The target is the regulatory protein Spx from Mycoplasmatota, possibly one domain of it: MTNNQNSQTNNIVLFITASCIGCTRVRRFFREYNIQHKEINFYKTAIEEKYFNDILSLTENGVFDIISTRSKYLQNNKVNIDELTISQLITLVNEHPSILKRPIILQYDKSGIPKRLMVGYNSTDIRVFLREVADVKAYYLDEYWFDNESSPSSRKEDE

The starting binder is a nanobody, numbered sequentially along its chain: EVQLVESGGGVVQPGGSLRLSCAASGFTLRTYPMYWYRQAAGIERELIASILRGGNTYYADSVKGRFTISRDNSENTMYLQMNSLRAEDTGLYYCVKTFRLEGSPYEFKSVWGQGTLVTVSS

The site has two main parts. The nanobody's CDR1 and CDR2 loops meet a helical face around target N53, L56 and S57. Its CDR3 loop pairs, backbone to backbone, with the target strand running from K115 to M118. All structures and binding outcomes here come from computation, not measurement.

Q: What does R53K/Y106F/E107D do to the starting nanobody?

A: Predicted binding is improved, and this design becomes the parent sequence. Binder R53 only grazes target N61, whereas K53 hydrogen-bonds to the backbone of target E60. Lacking tyrosine's hydroxyl, binder F106 gives up a hydrogen bond to target D125, but it keeps the strand pairing and adds packing against target V128. The shorter binder D107 retains the salt bridge to target R116 and loses the one to R131. The pose shifts, and no single substitution can take the credit.

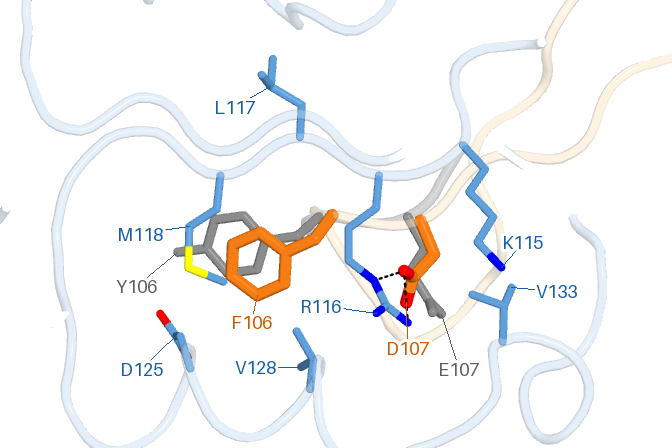
Y106F/E107D, with old side chains gray, new ones orange, and target residues including R116, M118 and D125 blue. In every panel, a dashed line is a polar contact in that particular model; the text goes by what most predictions agree on, which may be fewer bonds.

Q: How does P33V/Y59R/F108I fare?

A: It scores far below the parent sequence, with no reliable pose. In the parent, binder P33 rests on target S57, binder F108 lies against target L58 and K115, and binder Y59 has no steady contact. Branched isoleucine may fit poorly where a flat ring lies, though the other substitutions could also matter.

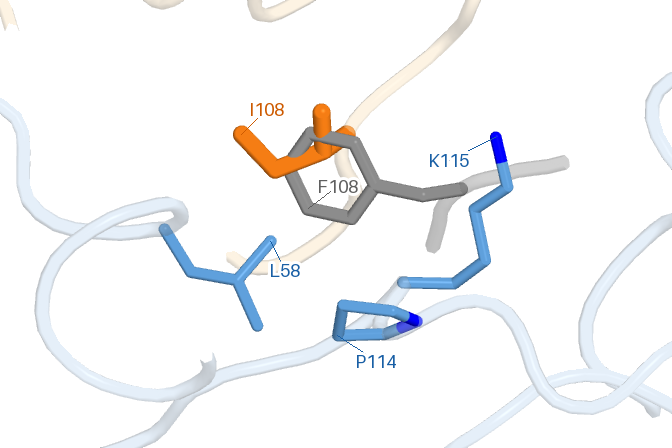
F108I beside target L58, P114 and K115.

Q: What about F27H/F106W/F108R?

A: Predicted binding is much weaker. Binder H27 gains a hydrogen bond to target E143, and binder R108 a salt bridge to target E60. However, binder W106 lacks the backbone bond to target L117, and binder P33 and Y35 lose their packing and hydrogen bond, respectively, with target S57. New polar contacts apparently cannot repay those losses.

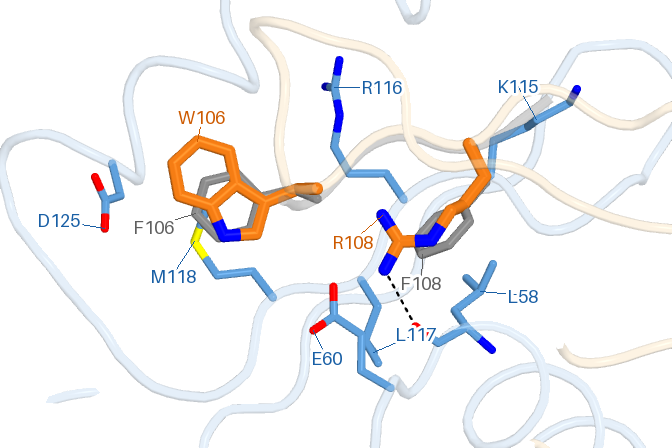
F106W/F108R near target L58, E60 and L117.

Q: Where does T28P/Y35N/D107T land?

A: Below the parent sequence. Binder Y35 packs against and hydrogen-bonds to target S57, which the shorter asparagine scarcely reaches. Neutral binder T107 replaces the salt bridge to target R116 with a hydrogen bond and packing. Lost reach and lost charge are both plausible costs, while binder T28 has little contact to lose.

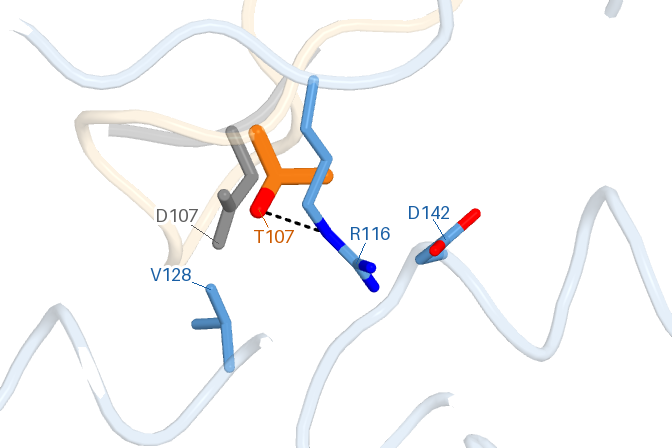
D107T near target R116, with the old binder laid onto the new pose.

Q: What follows from Y32D/E102R/D107Q?

A: The design is far less likely to bind, by the model, and has no dependable pose. In the parent, binder Y32 is marginal, binder E102 contacts target K137 and Y139, and binder D107 pairs with target R116. Glutamine cannot supply that pairing's negative charge, and a new arginine in the same loop may add repulsion.

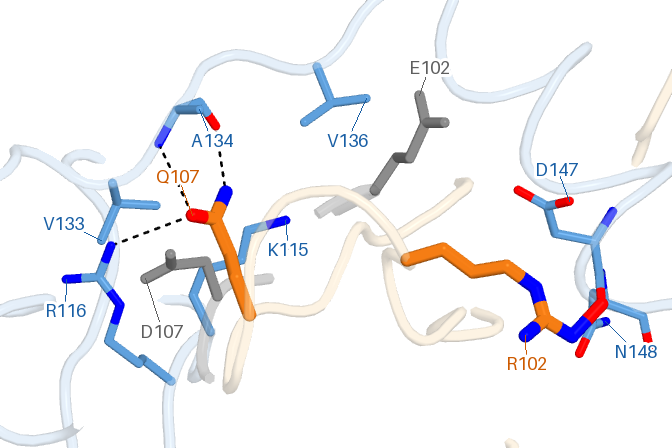
E102R/D107Q with target K115, R116 and V133.

Q: How does S50Y/T98V compare?

A: Predicted binding is reduced. Binder Y50 keeps serine's hydrogen bond to target N53 and adds packing, while binder position 98 remains in faint contact. But the pose shifts, and binder P33, F106 and S110 lose packing on target S57, V128 and I113, respectively. The bulky ring may be nudging the nanobody out of place.

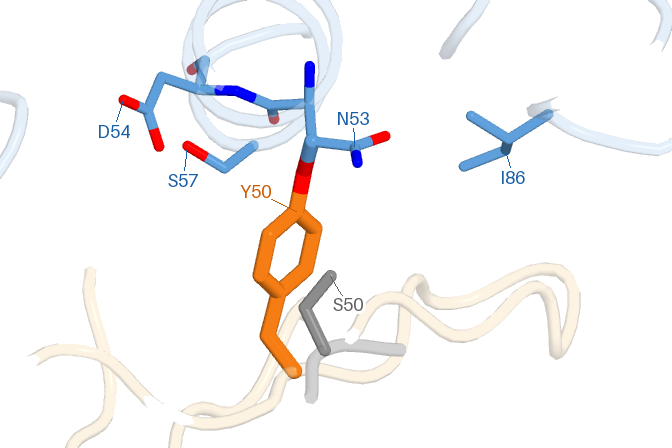
S50Y beside target N53, D54, S57 and I86.

Q: What happens with Y32T/L52T/L101E?

A: This is a poorer predicted binder. Binder L101 lies against nonpolar target V133, V136 and A138, where glutamate makes no lasting contact, probably because its charge prefers water. Binder position 52 trades target L56 for N61, and binder position 32 loses its light touch. Giving up two hydrophobic leucines is a likely cost.

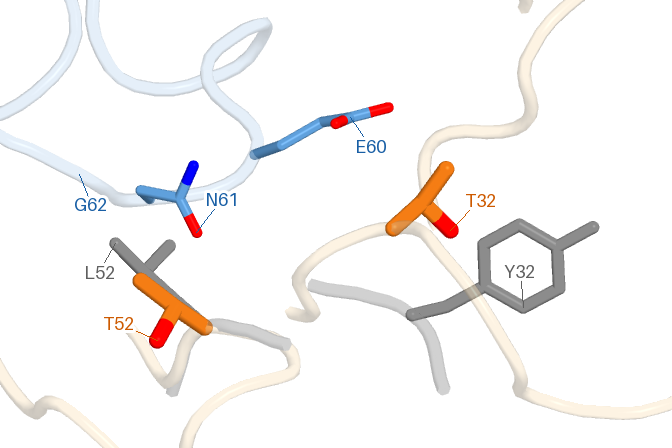
L52T/Y32T with target E60, N61 and G62, the old binder laid onto the new pose.

Q: And F27R/Y35H/E102S?

A: Predicted binding is weaker. Binder H35 still rests on target S57 but lacks tyrosine's hydrogen bond. Binder position 102 leaves target K137 and Y139 for D142, and binder R27 merely brushes target D147. Both replacements for binder Y35 lose the same hydrogen bond, suggesting that its hydroxyl is well placed.

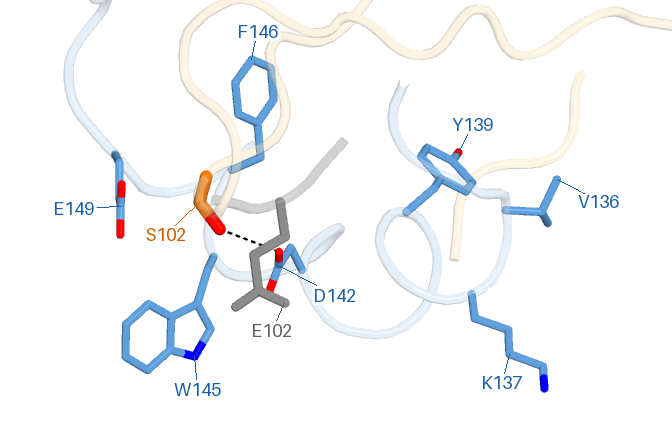
E102S near target K137, Y139 and D142.

Q: What is the effect of T31L/P33S/T98V?

A: It scores above the parent sequence and replaces it. Binder S33 sits against target S57 as proline does, binder V98 is as marginal as threonine, and binder L31 has no steady partner. With a shift in pose, binder K53 gains a hydrogen bond to the backbone of target T59. Removing proline may let CDR1 settle differently, but the contacts explain little.

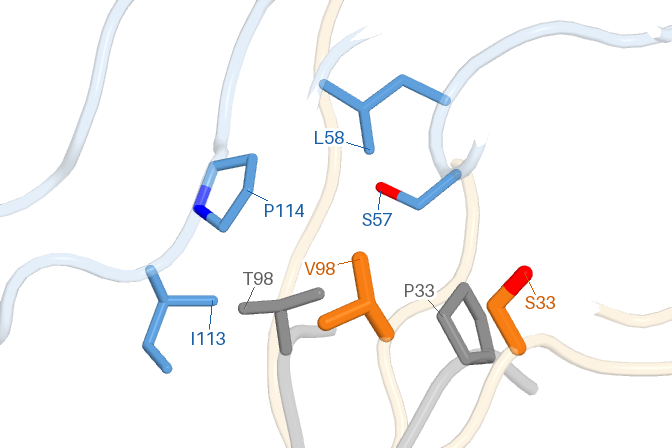
T98V/P33S with target S57, L58, I113 and P114.

Q: What does R30S/G54S do?

A: Predicted binding is stronger, making this the new parent sequence. The pose shifts, but neither binder position holds a target contact before or after, so direct contacts do not explain the gain.

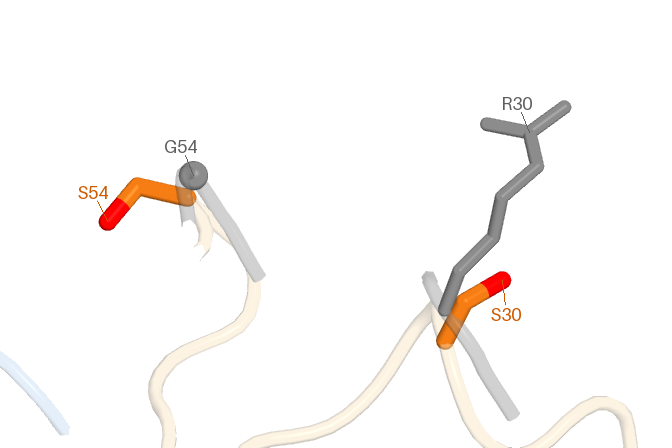
R30S/G54S, with no target residue close enough to draw.

Q: How does L29S/S50Y/N56D fare?

A: Predicted binding is greatly reduced, and no pose can be trusted. In the parent, binder S50 hydrogen-bonds to target N53 and binder N56 leans on target I86. Added bulk and a charge beside that nonpolar residue may both fit badly. Binder L29 has no steady target contact, though it could support its own loop.

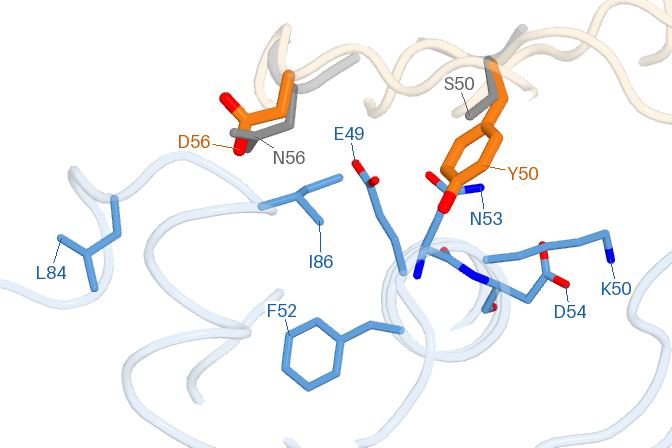
S50Y/N56D near target N53 and I86, with the variant laid onto the earlier pose.

Q: What if the combination is M34E/S50Y/N56D?

A: It scores far below the parent sequence. In a different pose, binder position 50 leaves target N53 for I86, and binder D56 ends up near target D82, a like charge. Binder position 34 has no steady contact either way, but it usually faces a nanobody's core, where glutamate would be unwelcome.

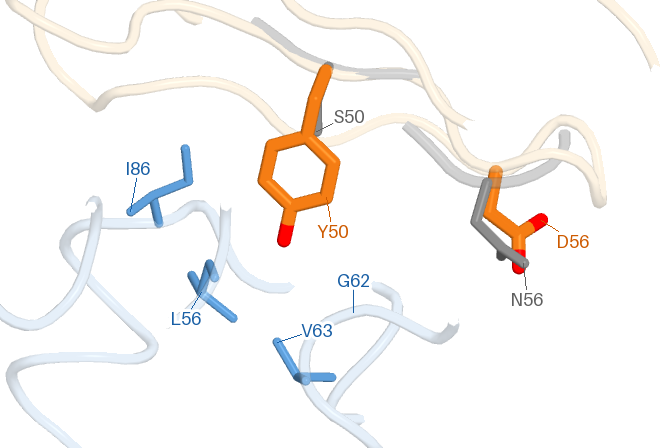
S50Y/N56D near target L56 and I86, with the old binder laid onto the new pose.

Q: And just M34E/S50Y?

A: This too is a much poorer predicted binder. The pose again differs, with binder Y50 on target I86 and its hydrogen bond to target N53 gone. Keeping binder N56 is therefore no rescue.

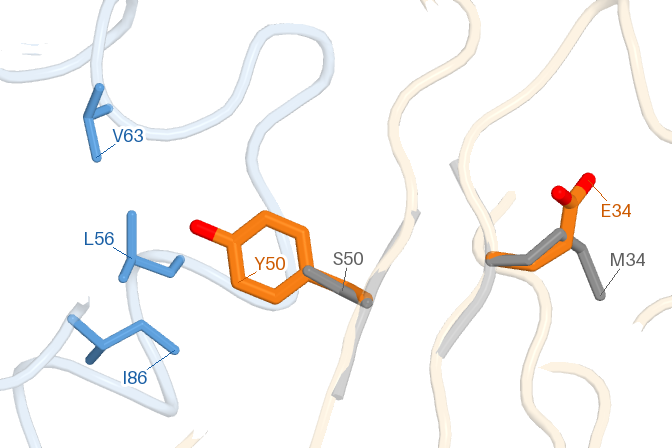
S50Y/M34E with target L56, V63 and I86, the old binder laid onto the new pose.

Q: What comes of V98T/E102R/F106W?

A: Predicted binding is far weaker. Binder W106 keeps its backbone bond to target L117 and adds packing on target V128, while binder T98 and R102 only skim the target. Binder S33 loses target S57, but other contacts are gained, so the contacts do not account for so large a drop.

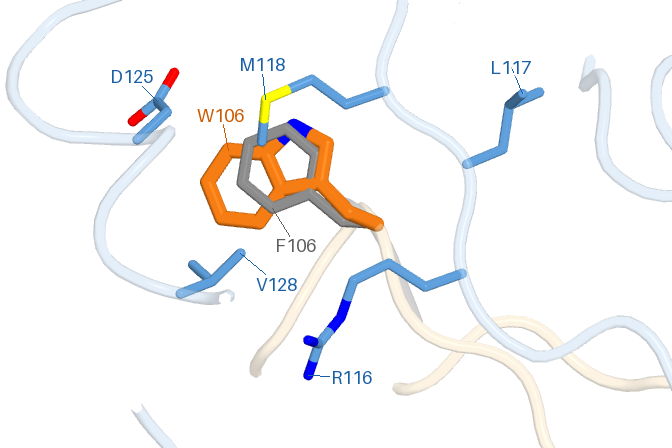
F106W near target L117, M118 and V128, with the old binder laid onto the new pose.

Q: Where does S33K/S50D/Y58I land?

A: Far below the parent sequence, without a credible pose. Binder Y58 spreads across target E49, K50 and N53, a surface that isoleucine probably cannot cover. Aspartate would also bring negative charge toward a helix bearing target E49 and D54, and lysine may crowd target S57.

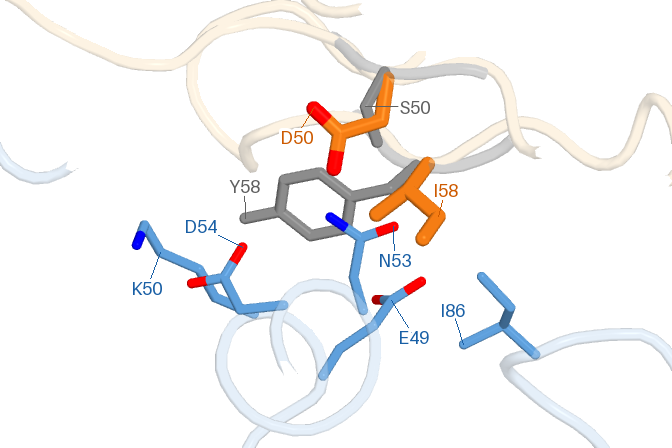
Y58I/S50D near target E49, K50 and N53, with the variant laid onto the earlier pose.

Q: How does N56G/E102I/D107G compare?

A: By the model, it is much less likely to bind, and its placement is uncertain. The glycines remove the side chains that meet target I86 and R116, and they may also loosen the loops. Binder E102 has no steady target contact in this parent.

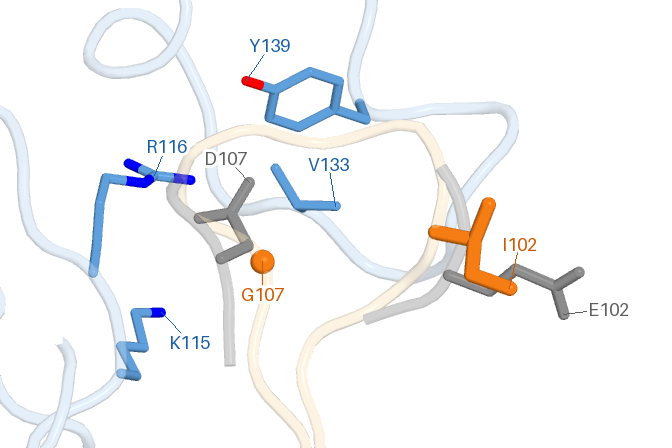
E102I/D107G near target R116 and Y139, with the variant laid onto the earlier pose.

Q: What does S50Y/N56D do?

A: Predicted binding is sharply reduced. The nanobody sits differently, with binder Y50 on target I86 instead of N53, and binder D56 near acidic target D82. The pair is thus enough for a large loss without L29S or M34E. Every design containing S50Y scores below its parent, which implicates it, although it never appears alone.

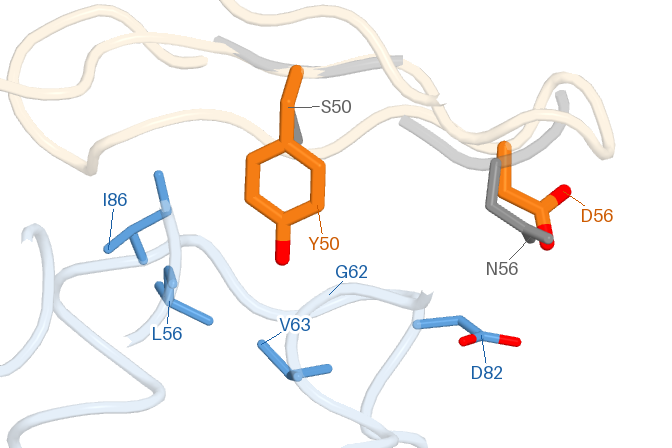
S50Y/N56D near target D82 and I86, with the old binder laid onto the new pose.

The best design carries R30S/T31L/P33S/R53K/G54S/T98V/Y106F/E107D and scores far above the start, with a confidently predicted interface.

Its sequence is: EVQLVESGGGVVQPGGSLRLSCAASGFTLSLYSMYWYRQAAGIERELIASILKSGNTYYADSVKGRFTISRDNSENTMYLQMNSLRAEDTGLYYCVKVFRLEGSPFDFKSVWGQGTLVTVSS

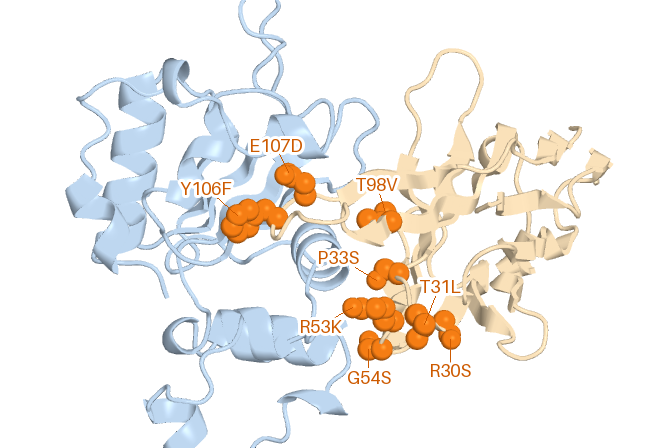
The final complex, with the target pale blue, the binder pale orange and side chains that differ from the start as orange spheres.

Along the target's strand, the predictions favor a CDR3 that pairs with the backbone of target K115 and L117. Binder F106 and F108 lay their rings on target M118 and L58, and an acidic residue between them meets target R116. Nearby, binder K53 and R100 engage target E60, and the framework aromatics Y37 and W112 cover target I113.

On the helical face, they favor small residues at binder positions 33 and 50, tyrosines at 35 and 58, leucine at 52 and neutral asparagine at 56. They disfavor designs with bulk or charge at binder position 50, acid at 34, 56 or 101, tryptophan at 106, a neutral residue at 107 or no ring at 108. Because the substitutions come in groups, each of these preferences remains an inference.